# Substitutions in a minibinder against a Halostagnicola thioredoxin domain-containing protein

The target was a thioredoxin domain-containing protein from Halostagnicola, and the sequence used may represent a single domain. Its site consisted mostly of loops offering hydrophobic side chains, exposed backbone and charged groups.

Target sequence: MKRREAIAGVASLGTLGSGVALWQTGVPSFGGGAKSPESDSEDEDDGPPTVQTIDAGASEAGTQVLPPEGTISVLNFFVTYCGYCKRQMGPLAEARAEIDDDVRFLSITTQTIGKTLEKDRLREWWKDYDGAWDVGHGSTYSFRQQYDVIGTPVTLVIDEAGEAVLNSDASIVGSGEIIDAVNEARDGDSA

Starting binder sequence: NIETLKIQINTLKLMILGMEYTQEIYGLGDEMNDIFEDMIHSLAKIRKRVKEKLKKAEARARQ

In silico complex, binder last:
């Protein structure tokens, strides 16, 4: 790749990130650190996970429950420093333009607003990449576990019953594939 | 060998999650994030293929 220094740092950090903190002391805040445990908002059993949307272009601030009940949804998980996530925005916009308003589009950053990402920076990103639907953040760990949302970008299409028809598995999906998944969700035929 | 495929899927999940947490916690900068993203994407592609193998293996076991 481009930088040899980055490679050396990656190997060191990746090793420590896999739980080596038990007997290596190089990265005290990872692997063994009882970081701020109260950041664990206890998503389990206290109610459904929620997303806090922000005011950004077509996005309006509010609270949305995950998964949206009684509607087909297209969910997109992203982080702002992800090149693949940036490239996914075009196909999502194309799909949004072709799909009726009865389908919920929602993009969700896994970054922590106020810690690893400022709200104004998210607002700029949304504008820069032509986001034309709601965008938000929140404690989504339990949802991501349940729906196998691993890596970014992940595009999910979820039918009215809460069943995932599409999971992109951290790959870019084209607008045609998104549209096909929504049509499959409408037919109720998951075979 | 359905159990082996399940172990592989979970192992790849843990690897990806560990790398993502490292990116978020340490703020690695553009060059390091690009390298991490490429590695995560490669692992995710492998994981996707193993998930497809599992789906097929489970279908055959039902026959």
């Amino acid at each position: 790749m481009k930088r040899r220094e980055a490679i050396a740092g990656v190997a060191s950090l990746g090793t420590l990130g896999s739980g080596v903190a038990l007997w290596q002391t190089g990265v005290p805040s990872f692997g063994g650190g009882a970081k701020s445990p109260e950041s664990d908002s206890e998503d389990e059993d206290d109610g459904p996970p929620t997303v806090q949307t922000i005011d950004a272009g077509a996005s309006e601030a509010g609270t949305q429950v995950l998964p949206p009940e009684g509607t087909i949804s297209v969910l997109n998980f992203f982080v702002t420093y992800c090149g693949y996530c940036k490239r996914q925005m075009g196909p999502l916009a194309e799909a949004r333009a072709e799909i009726d308003d009865d389908v919920r589009f929602l993009s969700i950053t896994t970054q922590t607003i106020g810690k690893t990402l400022e709200k104004d920076r998210l607002r700029e990103w949304w504008k820069d990449y032509d986001g034309a639907w709601d965008v938000g953040h929140g404690s989504t760990y339990s949802f991501r576990q349940q729906y196998d949302v691993i890596g970014t970008p992940v595009t999910l299409v979820i039918d009215e019953a809460g069943e995932a028809v599409l999971n992109s598995d951290a790959s870019i999906v084209g607008s045609g594939e998104i549209i096909d998944a929504v049509n499959e969700a409408r037919d109720g035929d998951s075979a | 060998n359905i159990e082996t495929l399940k172990i592989q899927i979970n192992t790849l999940k843990l690897m990806i999650l560990g790398m993502e947490y490292t990116q978020e916690i340490y703020g690695l900068g553009d060059e390091m994030n690009d390298i991490f993203e490429d590695m995560i994407h490669s692992l995710a592609k492998i994981r996707k293929r193993v998930k497809e193998k599992l789906k097929k293996a489970e279908a055959r076991a039902r026959q």

The 63-residue binder met the site with two helices. Helix 1 lay against target I150, G151, Y81 and T116, while helix 2 ran from target C82 and Y84 to D148 and D169. All structures and effects on binding were computed, not measured. Each step modified the template, meaning the best design up to that point.

## Step 1: H41V

The H41V substitution in helix 2 was expected to hurt binding. Histidine had rested against target Y84 and S171 and hydrogen-bonded to the backbone of A170. Valine kept only the Y84 contact, probably because it is shorter and has no polar group. The template retained H41.

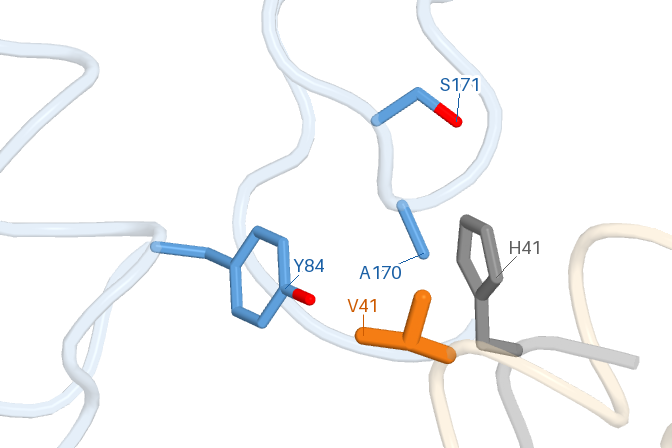
H41V near target Y84, A170 and S171, with the old side chain in gray, the new one in orange and target residues in blue. In every panel, a dashed line is a polar contact in that particular model; the text goes by what most predictions agree on, which may be fewer bonds.

## Step 2: E24F

In helix 1, E24F was also predicted to hurt and was discarded. Phenylalanine still touched target T116 but could not reproduce the glutamate's hydrogen bond to it, suggesting that this loop needed a polar partner more than bulk.

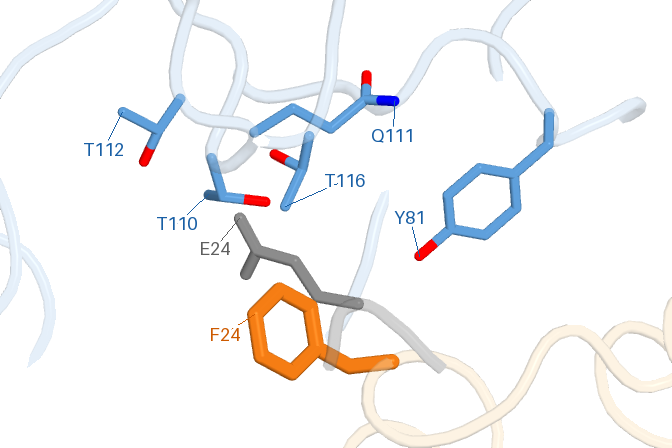
E24F beside target Y81, T110, Q111, T112 and T116.

## Step 3: L28F

L28F was expected to make little difference, and the template stayed as it was. Neither side chain at this binder loop position made lasting contact with the target.

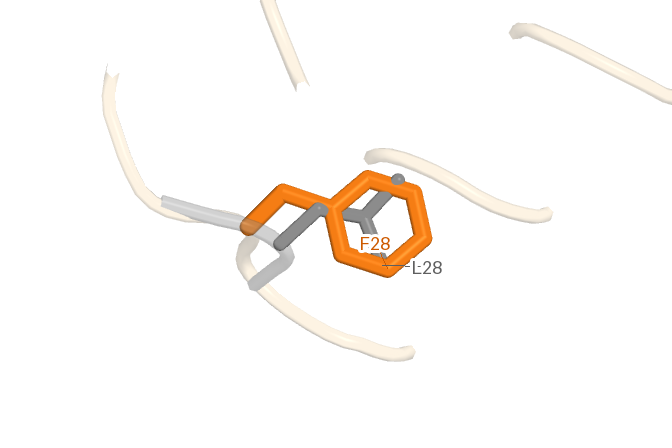
L28F, with the old binder superposed on the new pose and no target residue near enough to draw.

## Step 4: E37M and D38E

Together, E37M and D38E in helix 2 were expected to help. E37 had lain against target C82, G83 and Y84, hydrogen-bonding to the G83 and Y84 backbone, whereas methionine settled against Y81 and C82. D38 had grazed target Y84, and E38 had no persistent partner. As the pose shifted, binder E20 gained a hydrogen bond to the target G151 backbone.

A flexible, nonpolar methionine plausibly suited the aromatic ring and cysteine sulfur, although this step did not separate the substitutions. Both entered the template.

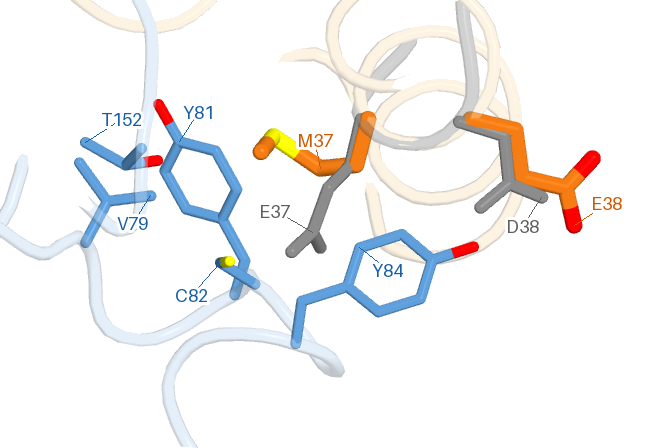
E37M and D38E near target V79, Y81, C82, Y84 and T152, with the old binder superposed on the new pose.

## Step 5: Q23I

No clear change was predicted for Q23I in helix 1, and it was not kept. Isoleucine leaned on target Y81 as glutamine had, and a new contact between binder R47 and target I150 brought no evident benefit.

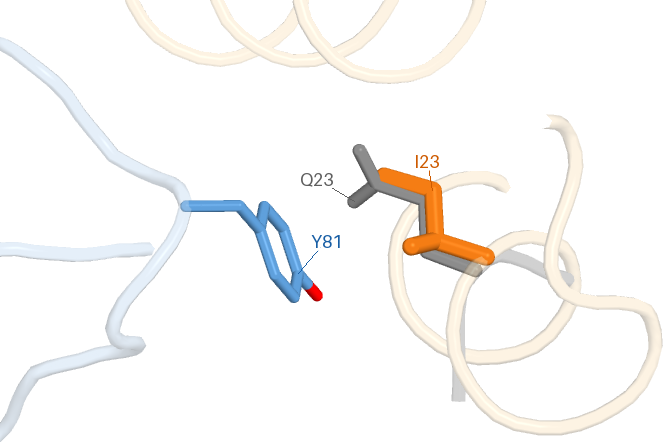
Q23I against target Y81, with the old binder overlaid on the new pose.

## Step 6: I16F

I16F in helix 1 was expected to hurt severely and was dropped. Both residues contacted target I150, and binder E20 even gained a salt bridge to target R144, so the contacts alone did not explain the loss. The larger, rigid ring may have fitted I150 poorly.

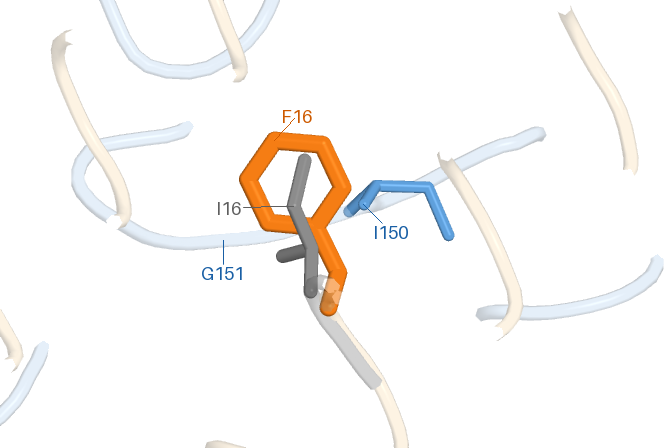
I16F beside target I150 and G151, with the old binder overlaid on the new pose.

## Step 7: I25E

The helix 1 substitution I25E was predicted to help. Isoleucine had not engaged the target consistently, but glutamate formed a salt bridge with target K115. Pairing opposite charges apparently put an unused position to work, and E25 joined M37 and E38 in the template.

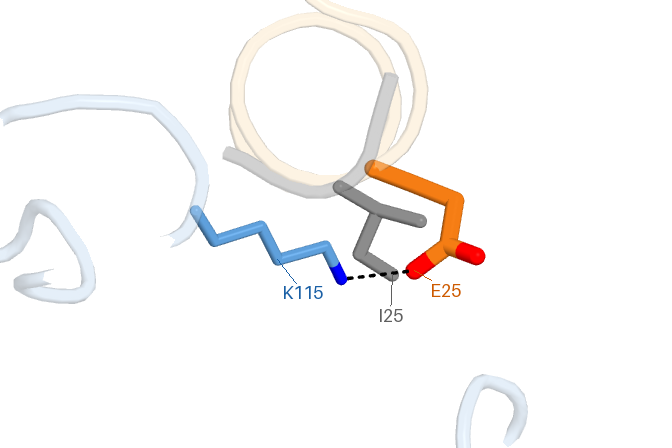
I25E and target K115, with the old binder superposed on the new pose.

## Step 8: M37Y

M37Y in helix 2 was expected to hurt greatly. Tyrosine kept the contact with target C82, exchanged Y81 for Y84 and hydrogen-bonded to the T152 backbone. Meanwhile, binder H41 lost the hydrogen bond it made to that backbone in the template, and binder E24 lost one to target T112.

New contacts from binder L17, Q23 and E24 to target Y141, Y81 and T110, respectively, did not compensate. The bulky ring probably forced a less favorable arrangement, and M37 stayed.

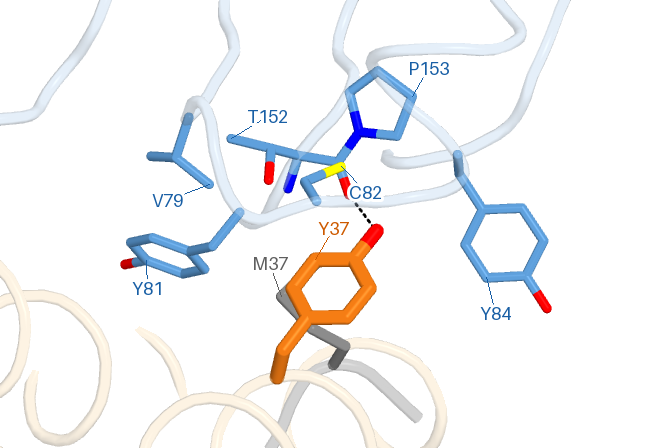
M37Y among target V79, Y81, C82, Y84, T152 and P153.

## Step 9: G18F

Predicted binding was essentially unchanged by G18F, which was not adopted. This helix 1 position had no stable target contact even with a large ring.

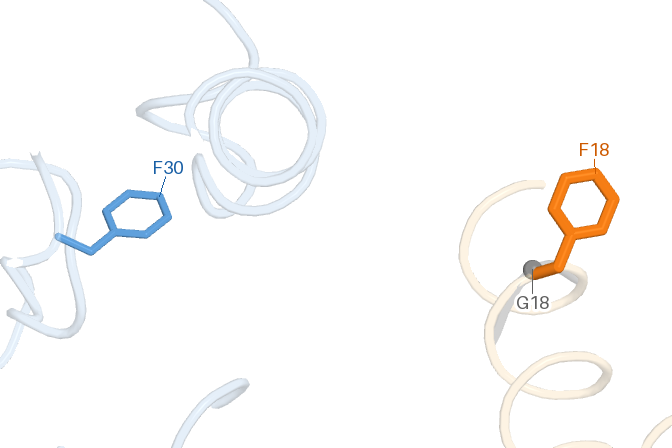
G18F shown with target F30.

## Step 10: M37A

Trimming the side chain with M37A was expected to hurt, so the template kept methionine. Alanine gave up target Y81 and C82 and only brushed Y84. Binder E38 gained packing and a hydrogen bond with Y84, but H41 lost its bond to the target T152 backbone. Alongside M37Y, this suggested that position 37 needed reach without rigid bulk.

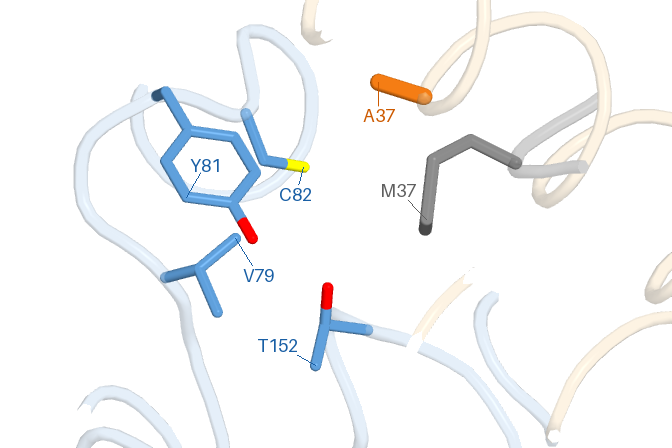
M37A near target V79, Y81, C82 and T152.

## Step 11: E20K and M37L

Combining E20K in helix 1 with M37L in helix 2 was predicted to hurt badly, and neither was retained. The variant could not be placed reliably on the target. Lysine may have disrupted the hydrogen bond from E20 to the target G151 backbone, or branched leucine may have fitted Y81 and C82 less well than methionine.

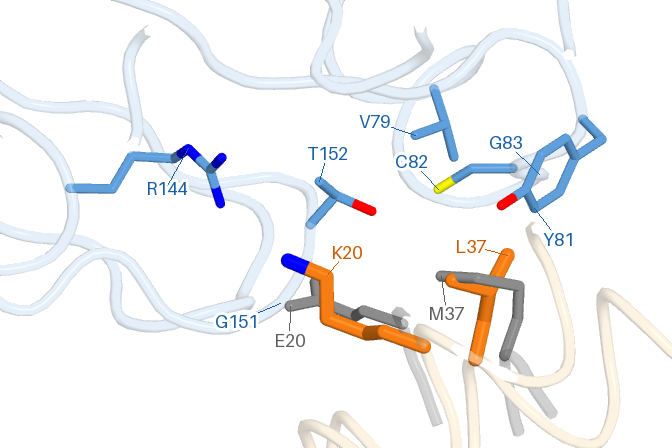
M37L and E20K with target V79, Y81, C82, G83, R144, G151 and T152.

## Step 12: K6E

The charge reversal K6E was expected neither to help nor to hurt, and was set aside. This position, early in helix 1, had no regular target partner with either charge.

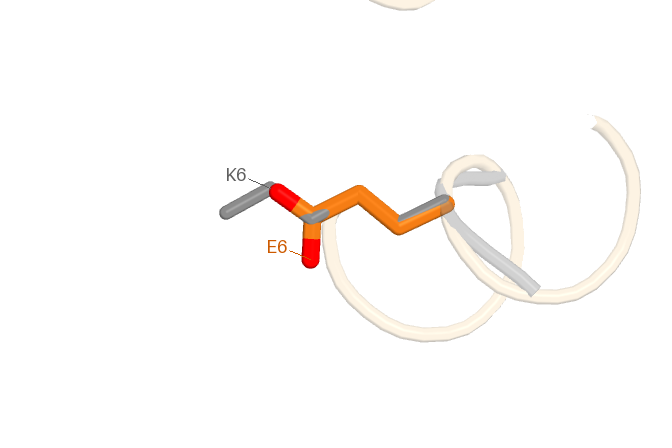
K6E, with the old binder overlaid on the new pose and no target residue within drawing distance.

## Step 13: I16R and E24D

I16R and E24D, both in helix 1, were jointly expected to hurt severely, leaving the template unchanged. I16 had rested on target I150, while E24 had contacted Q111 and hydrogen-bonded to T112 and T116. No dependable pose emerged for the variant. A charged arginine against nonpolar I150 was a plausible cause, but this step alone could not establish it.

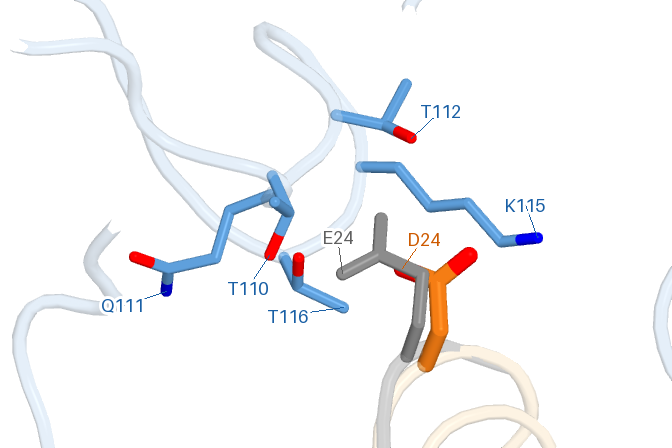
E24D near target T110, Q111, T112, K115 and T116, with the variant superposed on the earlier design's pose.

## Step 14: E24Q and E25P

The adjacent substitutions E24Q and E25P were predicted to hurt greatly and were discarded. Glutamine lost the hydrogen bonds to target T112 and T116, and proline touched T116 in place of the K115 salt bridge. Binder N33 also left target Y81, although E38 gained a hydrogen bond to target Y84. Removing both carboxylates probably released this target loop, and proline may have distorted the end of helix 1.

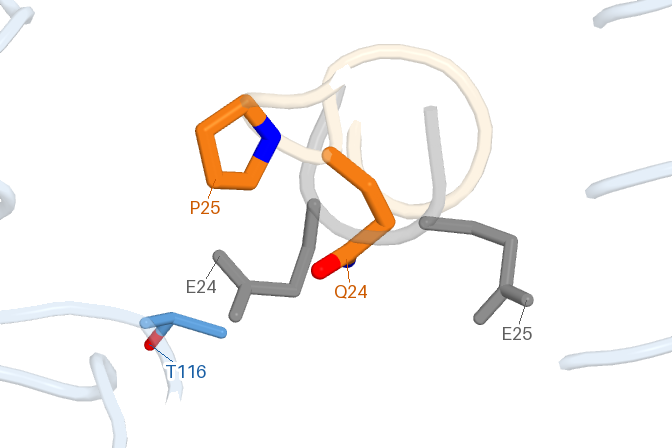
E24Q and E25P beside target T116, with the old binder superposed on the new pose.

## Step 15: E24D

On its own, E24D was expected to help, and it entered the template. Aspartate gave up target T116 but kept the Q111 contact and the hydrogen bonds to the side chain and backbone of T112, against which it now also packed. Binder E25 additionally came to rest against target K115.

The shorter acid may have let helix 1 sit more snugly against this loop. The result also pointed to I16R as the likely source of harm in step 13.

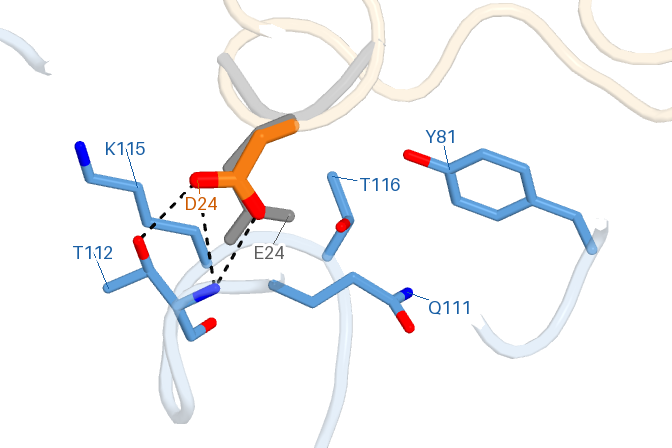
E24D among target Y81, Q111, T112, K115 and T116, with the old binder overlaid on the new pose.

## Step 16: L17A and F36K

Pairing L17A in helix 1 with F36K in helix 2 was expected to hurt badly, and neither was carried forward. Alanine retained little of leucine's contact with target I150. Lysine hydrogen-bonded to target Y81 from a previously unengaged position, and the binder adopted a different pose. Lost hydrophobic packing, on I150 or within the binder, could have been responsible.

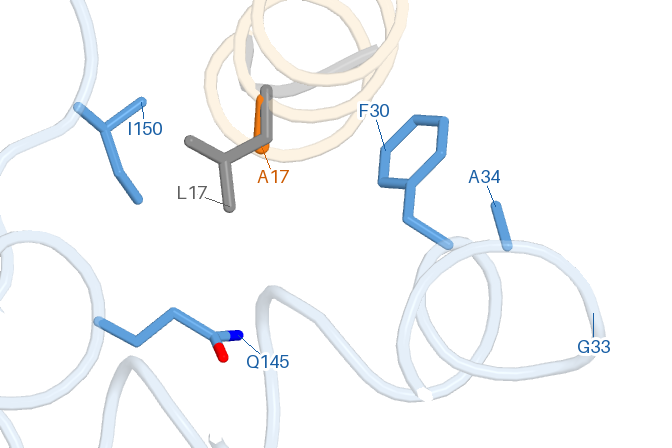
L17A with target F30, G33, A34, Q145 and I150.

## Step 17: N33Q and F36Y

Little effect was expected from N33Q and F36Y in helix 2, and the template was retained. Glutamine preserved asparagine's contact with target Y81, while tyrosine, like phenylalanine, formed no lasting target contact.

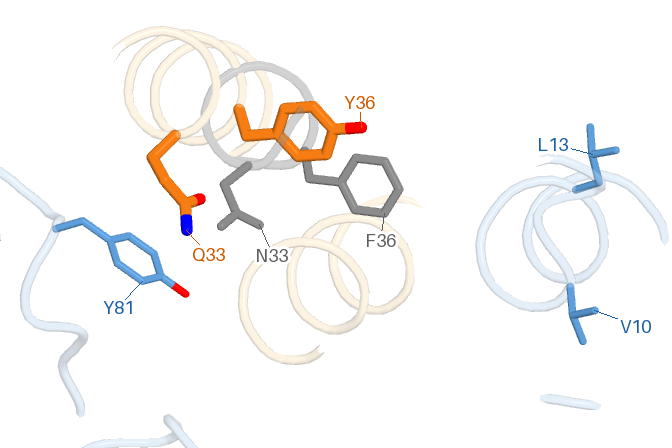
N33Q and F36Y with target V10, L13 and Y81.

## The design carrying E24D, I25E, E37M and D38E

The best design came from step 15. It was predicted to bind far better than the starting binder, with a confidently modelled interface.

Final binder sequence: NIETLKIQINTLKLMILGMEYTQDEYGLGDEMNDIFMEMIHSLAKIRKRVKEKLKKAEARARQ

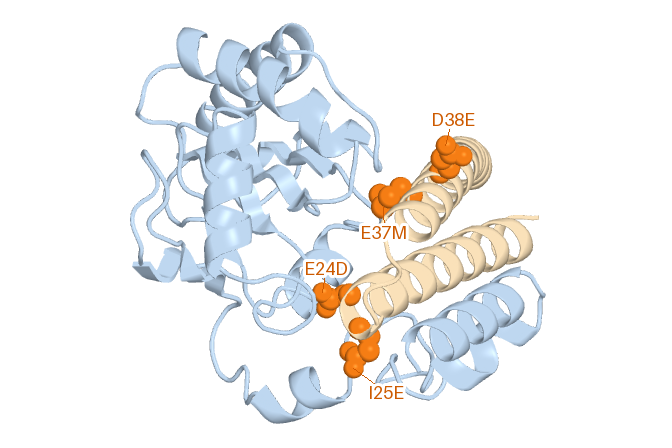
The final complex, with the target in pale blue, the binder in pale orange and side chains that differ from the start as orange spheres.

## What the predictions favored

The predictions favored aliphatic side chains at binder positions 16 and 17 against target I150, and a flexible methionine at 37 against Y81 and C82. Polar contacts surrounded these: binder E20 bonded to the target G151 backbone, and H41 combined packing on Y84 with a bond to the T152 backbone. Acids were preferred at the end of helix 1, with a short aspartate at 24 for target T112 and glutamate at 25 for K115. Basic binder residues R47, K48 and K51 faced target D148 and D169, although they were never varied.

The predictions disfavored aromatic rings at 16, 24 and 37, alanine at 37 and valine at 41, and probably arginine at 16. E20K with M37L, E24Q with E25P, and L17A with F36K were disfavored as pairs. Substitutions at 6, 18 and 28, which lacked sustained target contact, offered no predicted gain.